Antibody Fv design against a cyanobacterial putative restriction endonuclease domain-containing protein

Target sequence: MVTSVVQETSPHPPSLEDFLSHPQENMEWVDGQIIEKIGMTLRHSKIQARLARHWGNYILSNEQGGEVYTEALCRTNKQGRRPDVAYLTPELLTQYGNANFLPQSFPLIAEIASPDDSGEELFAKAKEYLESGSQEVWLVYPESRWIIIITQERHLLLTVGETASTQTVLPNFSVAIDELLA

Starting Fv: VH: EVQLVESGGGLVKPGGSLRLSCAASGFTFSDNLMNWVRQAPGKGLEWVGRINPKSSSSPTDYAAPVKGRFTISRDDSKNTLYLQMNSLKSEDTAVYYCTTKLVDDDTGTVTDYWGQGTLVTVSS VL: QSVLTQPPSVSGAPGQRVTISCTGSSSNIGSGRPVYWYQQLPGTAPKLIIYGNSERPSGVPDRFSASKSGPSASLAITGLQAEDEADYYCQSVEYGDTFTKVFGTGTKVTVL

Here is the predicted structure of the unmutated complex.
């Protein structure tokens, strides 16, 4: 068995199950490939932190319950994803709050566009989340200053001077787009 | 710094009406959810209702015993919360508090603020 | 109507530990809704001492602690002091078709 010491086997990516059991920092599993999340700028990072704080403050002051996560690993129907910002309902937190990853998509997700993201890629990701247990997905576009909110029933486009509001999960939350994207 | 001051309590006959006010200062009133809580003399705390911020179009929620009789409103230009109480009953006799929970931006921790309360007595 | 059940009173000597139970149901605490605790000193408005099941506001001493298990929650006061003599209320929420805030029945803590 000398050949195993000198030349390891090909860089065969792990199965989704293996990836989820031993996840790599900042990595996703997409169609059999381990993909690094890229495109984080200071602007992207700032907006991610703001949105997480807005949702987090709301669940505290509103007494909503649940928990807010950034970059937390979940299993969609087909992939291992790390949504930028996610909200886990109190019911799911009771069931999975101690788990290493969520075995479904988060009920509410936000994806924040970076300069390297294509619009088609973000829309495809939103569709994947909605098919995998999400009720609501926010696509946040810092440069265009748009927020697109997608549920099973509605598709909303919101811009400067308007207020973005949750439609299905995290009831009555809202934030001025100018405040979030400033 | 943060202050909530209730007013408008008093003696009222059953079937009557009364309007309570809560003057707020020291925080951004328009951004924050406000609650009414009451406490009958010698009894425990009972939630009355709440009103959401204007940015959410100020939806309200009410406890079952007051639904349909009480109306919560806010005037963000005056930093004032209101409780309109109609068709009052003897079981509505209580000290009425306005209250809110605020998140400290520096620490991320929550604290609450309550007014001193205003007494409403419903008696013949 | 939903209610959170607390013992009417508990007592302890200075320096001792007391606990206050708060029993809810599957429609509130048991469904993962957060638990809050309030202290009400005689003649005053209530004051939040625990939020989000176990977190303390700034200025609340760490001898106050809380936990949640299933449909029930517990407040513990260690190193009991005379100024801890007060009424204590738990609170949670129900969030279905409508929102309802639910207080506990209240517990008087007596320092012996």
């Amino acid at each position: 068995m000398v050949t195993s010491v000198v030349q390891e086997t090909s860089p065969h990516p792990p199965s989704l199950e293996d990836f989820l059991s031993h996840p790599q920092e900042n990595m996703e599993w997409v169609d059999g490939q381990i993909i690094e999340k890229i495109g984080m700028t200071l602007r992207h990072s700032k907006i991610q932190a703001r949105l997480a704080r807005h949702w987090g403050n709301y669940i505290l002051s509103n007494e909503q319950g649940g928990e807010v996560y950034t970059e937390a690993l979940c299993r969609t129907n087909k992939q291992g994803r790390r949504p930028d910002v996610a909200y886990l309902t109190p019911e799911l937190l009771t069931q999975y709050g101690n788990a290493n990853f969520l075995p479904q998509s988060f009920p509410l997700i936000a994806e924040i566009a970076s300069p390297d993201d294509s619009g088609e890629e973000l829309f495809a990701k939103a569709k994947e989340y909605l098919e995998s247990g999400s009720q609501e997905v926010w696509l946040v576009y810092p440069e265009s200053r748009w927020i697109i909110i997608i549920t099973q029933e509605r598709h909303l486009l919101l811009t400067v001077g308007e207020t973005a509001s949750t439609q299905t999960v995290l009831p009555n939350f809202s934030v001025a787009i100018d405040e979030l994207l400033a | 710094e943060v202050q909530l001051v209730e007013s408008g309590g008093g003696l009222v006959k059953p079937g009557g009406s009364l309007r309570l006010s809560c003057a707020a200062s020291g925080f951004t009133f328009s951004d924050n959810l406000m609650n009414w809580v009451r406490q009958a003399p010698g009894k425990g705390l009972e939630w009355v209702g709440r009103i959401n911020p204007k940015s959410s179009s100020s939806p309200t929620d009410y406890a079952a015993p007051v639904k349909g009789r009480f109306t919560i409103s806010r005037d963000d230009s005056k930093n004032t919360l209101y409780l309109q109480m109609n068709s009052l009953k003897s079981e509505d006799t209580a000290v009425y508090y306005c209250t809110t929970k605020l998140v400290d931006d520096d620490t991320g921790t929550v604290t609450d603020y309550w007014g001193q309360g205003t007494l409403v007595t419903v008696s013949s | 109507q939903s209610v959170l059940t607390q013992p009417p009173s508990v007592s302890g000597a200075p320096g001792q530990r007391v606990t206050i139970s708060c029993t809810g149901s599957s429609s509130n605490i048991g469904s993962g809704r957060p638990v809050y605790w309030y202290q009400q000193l005689p003649g005053t408005a209530p004051k939040l001492i625990i939020y989000g099941n176990s977190e303390r506001p700034s200025g609340v001493p760490d001898r106050f602690s809380a936990s949640k298990s299933g449909p029930s929650a517990s407040l513990a006061i260690t190193g009991l002091q005379a100024e801890d003599e007060a009424d204590y209320y738990c609170q949670s929420v129900e969030y279905g078709d409508t929102f309802t805030k639910v207080f506990g029945t209240g517990t008087k803590v007596t320092v012996l």

The site on this putative restriction endonuclease domain-containing protein from Cyanobacteriota includes a helical stretch with N57, Y58, L60, S61 and N62, followed by the loop E63, Q64 and G65. It also takes in helical P90, E91 and T94, the loop P171 to F173, and strand residues T163 and S174 to A176.

All structures and binding effects here are computed, not measured. Numbering is sequential along each chain and follows no antibody scheme. Binder residues are labelled heavy-chain or light-chain, and unlabelled residues belong to the target. Each candidate is built on and compared with the reference, the best design so far.

Candidate 1. Light-chain Q91->H, in CDR-L3, is predicted to be neutral. The glutamine hydrogen-bonds to target E63, and histidine keeps that bond while also resting against the glutamate. Either polar side chain seems able to serve this carboxylate, and the reference stays as it is.

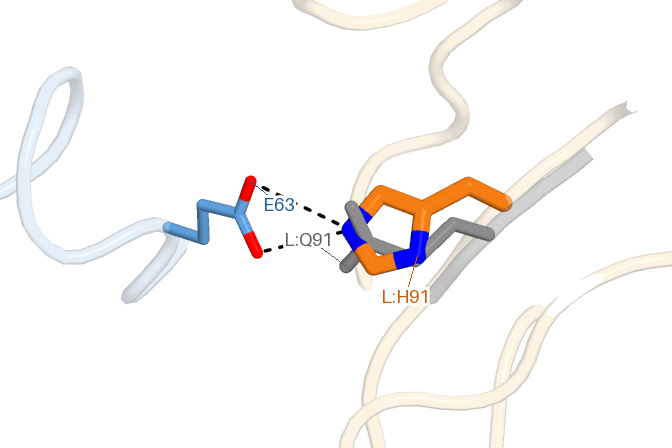
Light-chain Q91->H beside target E63, with the old side chain gray, the new one orange and target residues blue. Dashes in these pictures mark polar contacts in a single prediction; the text counts only contacts that most of the models share.

Candidate 2. Heavy-chain V103->Q, in CDR-H3, is predicted to be severely damaging. Valine lies against N57 on the target helix, whereas the glutamine cannot be placed with confidence. A compact nonpolar group may suit this spot better than a long polar one, but the uncertain model leaves the cause open. Valine stays.

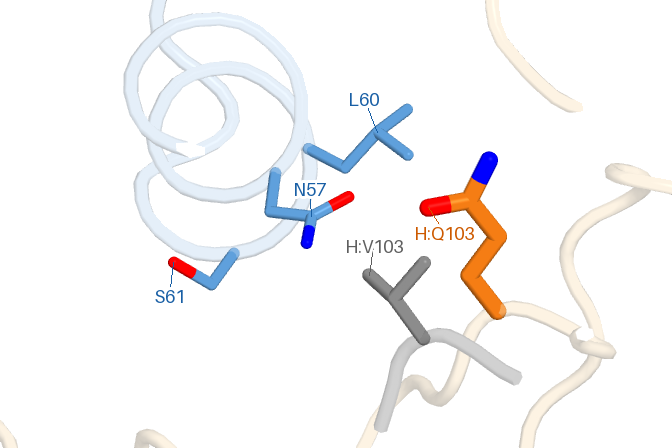
Heavy-chain V103->Q with target N57, L60 and S61.

Candidate 3. For light-chain Y95->S, in CDR-L3, the predicted effect is beneficial. Tyrosine lies against target Q64 and P171, while serine only grazes E91. New contacts form elsewhere: light-chain F99 meets Q64, light-chain P34 meets E63, and heavy-chain R50 hydrogen-bonds to the N62 backbone. Removing the bulky ring may let its neighbours settle around the target loop. This candidate becomes the reference.

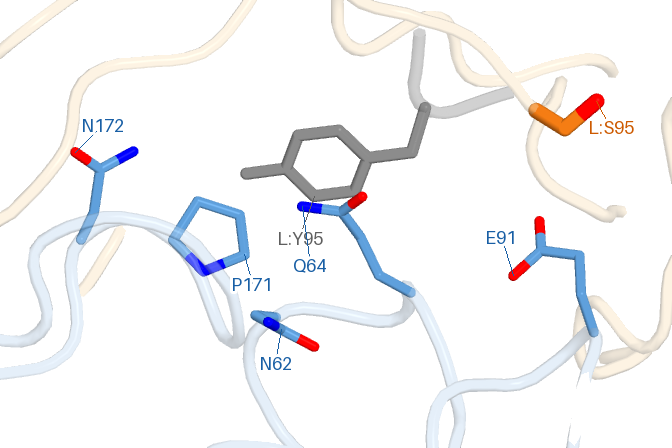
Light-chain Y95->S with target N62, Q64, E91, P171 and N172.

Candidate 4. Heavy-chain R50->Q, in CDR-H2, is predicted to be strongly deleterious and is dropped. Arginine donates a hydrogen bond to the target N62 backbone, but the shorter, uncharged glutamine hardly reaches that residue. Heavy-chain N52 and S56 stop packing against N172, and heavy-chain S55 loses its bond to S174, although heavy-chain S56 gains backbone bonds there. Heavy-chain D31 also comes close to the like-charged E179. The arginine may help position the whole loop.

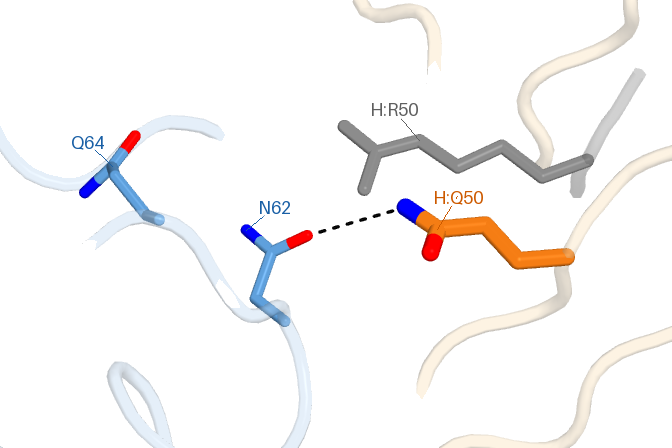
Heavy-chain R50->Q with target N62 and Q64.

Candidate 5. With heavy-chain V103->D, the prediction is heavily damaging. In the current reference, valine covers both N57 and L60 of the target, while aspartate makes only glancing contact with N57. Heavy-chain R50 gains a bond to N62, but heavy-chain N52 leaves N172 and light-chain R33 loses its bond to the Q64 backbone. As with glutamine, a polar group is probably a poor substitute beside the leucine, so valine remains.

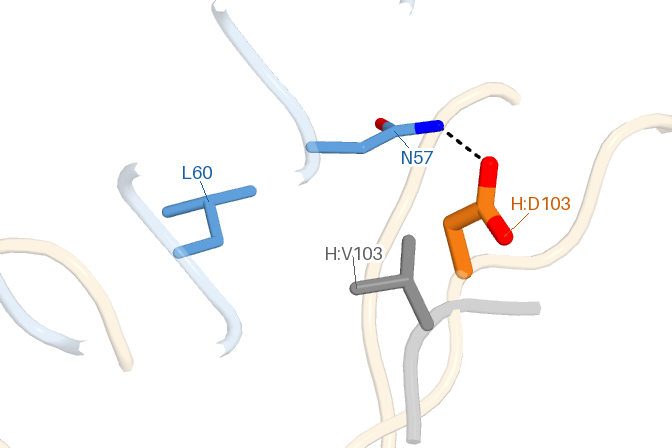
Heavy-chain V103->D with target N57 and L60.

Candidate 6. Light-chain K101->H, in CDR-L3, is predicted to be highly deleterious. The lysine's salt bridge with target E63 gives way to a hydrogen bond, and light-chain P34 loses touch with the same glutamate. Histidine is shorter and mostly uncharged at neutral pH, which suggests that E63 needs a full positive charge from this position. Lysine is retained.

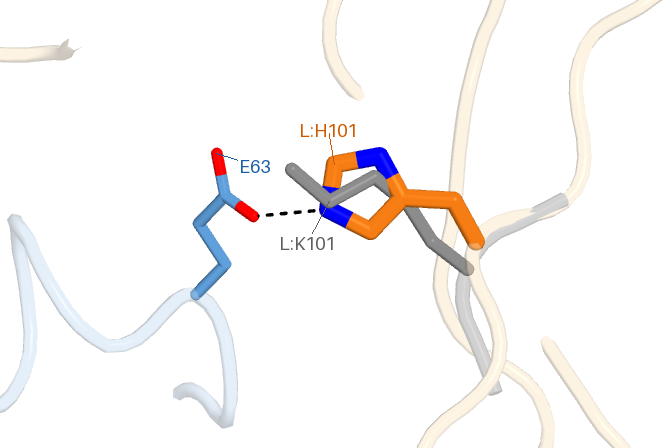
Light-chain K101->H with target E63.

Candidate 7. Heavy-chain S56->L in CDR-H2 and light-chain F99->R in CDR-L3 are together predicted to be damaging. Leucine lies against target N172 and S174 but gives up the serine's hydrogen bond to the N172 backbone. Arginine replaces the phenylalanine's packing on Q64 with a hydrogen bond and touches P171. Heavy-chain R50 also loses its N62 bond, and light-chain P34 lifts off E63 and Q64. The cost cannot be assigned to either swap, and neither is kept.

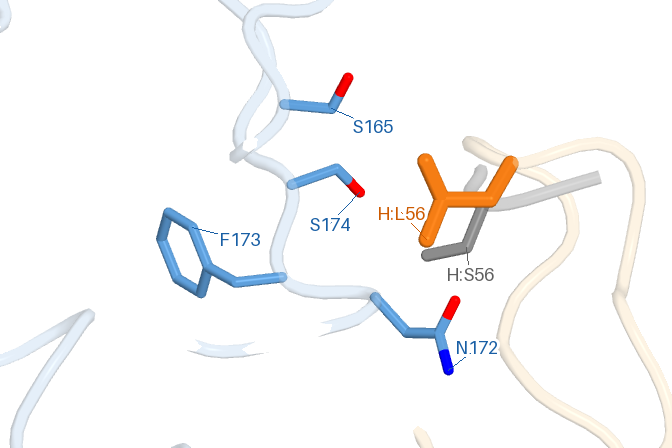
Heavy-chain S56->L with target S165, N172, F173 and S174.

Candidate 8. Heavy-chain S55->L, in CDR-H2, is predicted to be advantageous. Serine offers a hydrogen bond to target S174, whereas leucine spreads across T163, S174 and V175. Nearby, heavy-chain P59 takes over from heavy-chain S56 in packing against N172. Covering this strand surface with a nonpolar side chain is probably worth more than a hydrogen bond that water could also supply. This is the new reference.

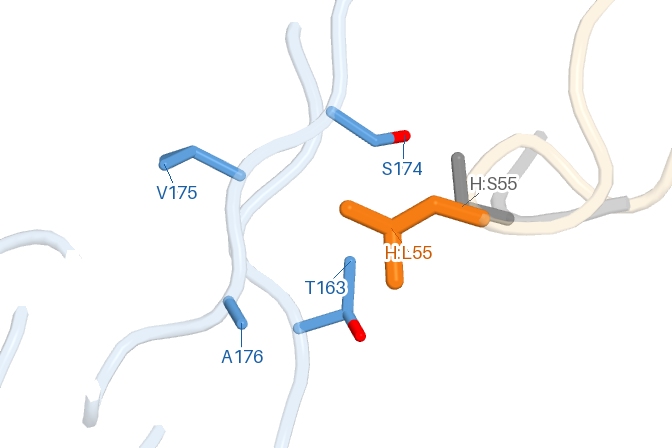
Heavy-chain S55->L with target T163, S174, V175 and A176.

Candidate 9. A deleterious effect is predicted for heavy-chain S56->Q. Serine here hydrogen-bonds to both the target N172 backbone and S174. Glutamine keeps the first bond and lies along N172, F173 and S174, but the second bond goes, as does the contact between heavy-chain P59 and N172. A small hydroxyl appears to fit better than a larger group that touches more of the target, and serine stays.

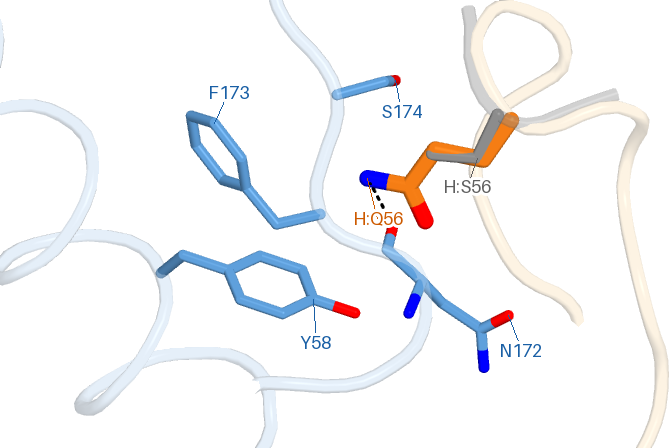
Heavy-chain S56->Q with target Y58, N172, F173 and S174.

Candidate 10. Light-chain R33->F, in CDR-L1, is predicted to be damaging. Arginine forms a salt bridge with target E91, hydrogen-bonds to the backbone and side chain of Q64, and rests on P90. Phenylalanine keeps only the P90 contact. Other contacts shift in both directions, with heavy-chain N52 gaining a bond to Y58 and heavy-chain R50 losing its bond to N62. The missing charge and donors are the likeliest cause, and the swap is discarded.

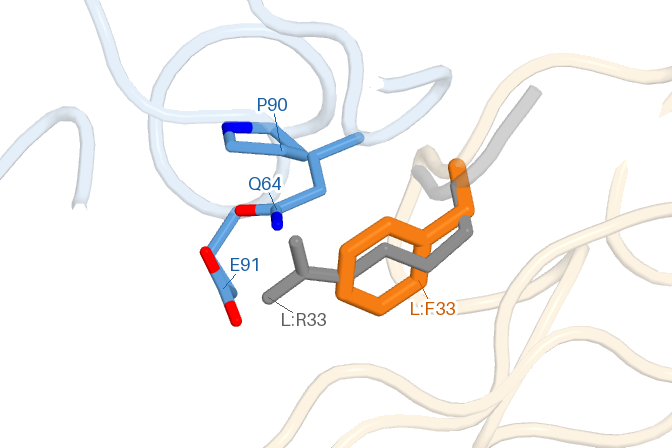
Light-chain R33->F with target Q64, P90 and E91.

Candidate 11. Heavy-chain D105->F in CDR-H3, paired with light-chain Y51->F in the framework, is predicted to be tolerated, with no clear gain. Aspartate hydrogen-bonds to target N57; its replacement does so through the backbone and lays its ring against R53 and H54. At light-chain 51, either ring packs against L60, so the hydroxyl looks dispensable, though the two swaps could be offsetting each other. The reference is unchanged.

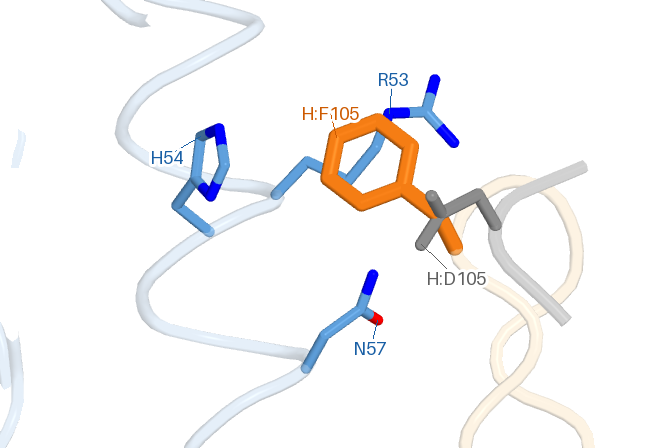
Heavy-chain D105->F with target R53, H54 and N57.

Candidate 12. The combination of heavy-chain R50->D and light-chain Y51->S is predicted to be severely deleterious. The arginine's bond to the target N62 backbone and the tyrosine's packing against L60 both vanish, and neither short replacement holds a stable contact. Heavy-chain L33 also leaves S61. The result agrees with the earlier cost of replacing this arginine, but uncovering L60 may contribute too. Both swaps are dropped.

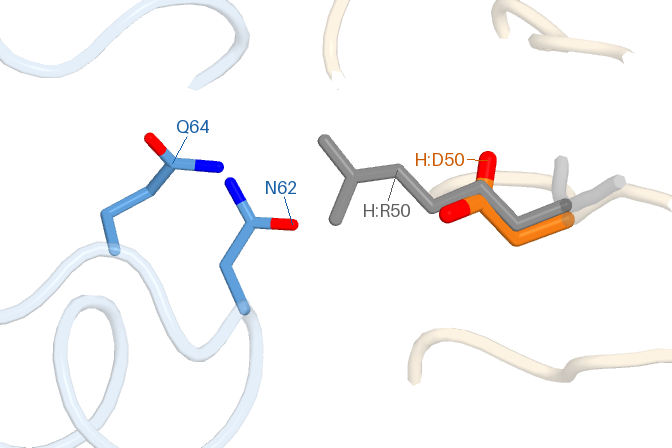
Heavy-chain R50->D with target N62 and Q64.

Candidate 13. Heavy-chain P59->G in CDR-H2 with heavy-chain V110->I in CDR-H3 is predicted to be strongly damaging. Glycine loses the proline's contact with target N172, and heavy-chain L55 slips off T163. Isoleucine sits against L60 as valine does. A more flexible CDR-H2 is a plausible cause, but crowding by the larger isoleucine cannot be excluded. Neither swap goes forward.

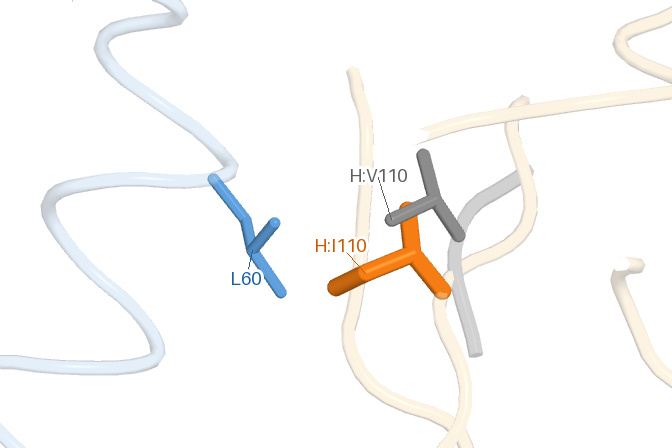
Heavy-chain V110->I with target L60.

Candidate 14. Shortening the side chain through heavy-chain L55->A is predicted to be deleterious. The packing across target T163, S174 and V175 disappears, leaving a backbone hydrogen bond to S174. Both alanine and serine fall behind leucine, which suggests that this patch rewards enough nonpolar bulk to span it. Leucine stays.

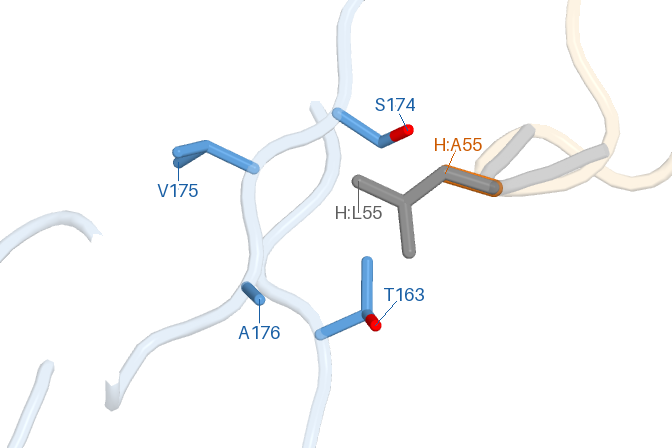
Heavy-chain L55->A with target T163, S174, V175 and A176.

Candidate 15. Heavy-chain L33->I in CDR-H1 and heavy-chain N52->Y in CDR-H2 are jointly predicted to be beneficial. Isoleucine keeps the leucine's contact with target N62 but releases S61. Tyrosine retains the asparagine's packing against N172 and adds a hydrogen bond to Q64, bridging two target loops. Light-chain F99 gains P171, while light-chain P34 loses E63. Heavy-chain R50 no longer bonds to N62, so that bond alone may not explain the arginine's value. The tyrosine bridge could account for the gain, but neither swap is tested alone. Both enter the reference.

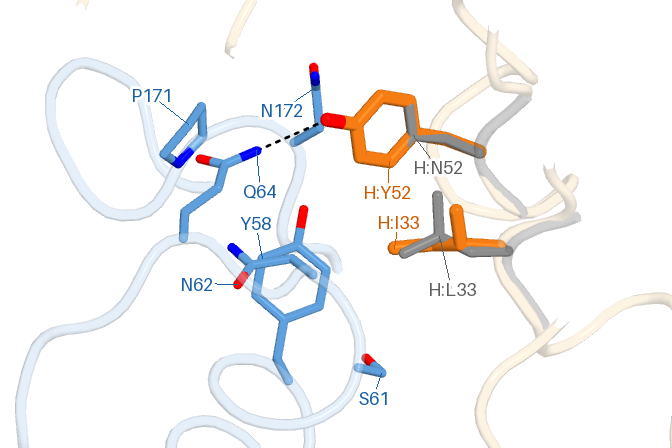
Heavy-chain N52->Y and L33->I with target Y58, S61, N62, Q64, P171 and N172.

Candidate 15 is the best design overall, carrying light-chain Y95->S and heavy-chain S55->L, L33->I and N52->Y. It is predicted to be highly advantageous relative to the start, and its interface is modelled with confidence.

Final Fv: VH: EVQLVESGGGLVKPGGSLRLSCAASGFTFSDNIMNWVRQAPGKGLEWVGRIYPKLSSSPTDYAAPVKGRFTISRDDSKNTLYLQMNSLKSEDTAVYYCTTKLVDDDTGTVTDYWGQGTLVTVSS VL: QSVLTQPPSVSGAPGQRVTISCTGSSSNIGSGRPVYWYQQLPGTAPKLIIYGNSERPSGVPDRFSASKSGPSASLAITGLQAEDEADYYCQSVESGDTFTKVFGTGTKVTVL

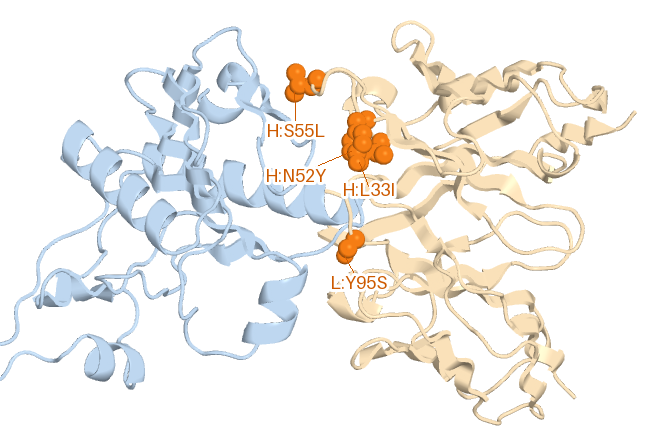
The final complex, with the target pale blue, the binder pale orange and side chains that differ from the start as orange spheres.

On this target, the predictions favor positive charge facing the two glutamates. Light-chain K101 and heavy-chain K101 pair with E63, while light-chain R33 pairs with E91 and bonds to the Q64 backbone. They also favor nonpolar cover on two patches: heavy-chain V103 and V110 with an aromatic light-chain 51 around L60, and heavy-chain L55 across T163, S174 and V175. Small serines are preferred at light-chain 95 and at heavy-chain 56, which bonds to N172 and S174. Heavy-chain Y52, linking Q64 to N172, is favored in combination with heavy-chain I33.

The predictions argue against glutamine or aspartate at heavy-chain 103, a short side chain at heavy-chain 55, extra bulk at heavy-chain 56, and removing the charge from light-chain R33 or K101. They also favor keeping heavy-chain R50, even though it makes no steady target contact in the final model.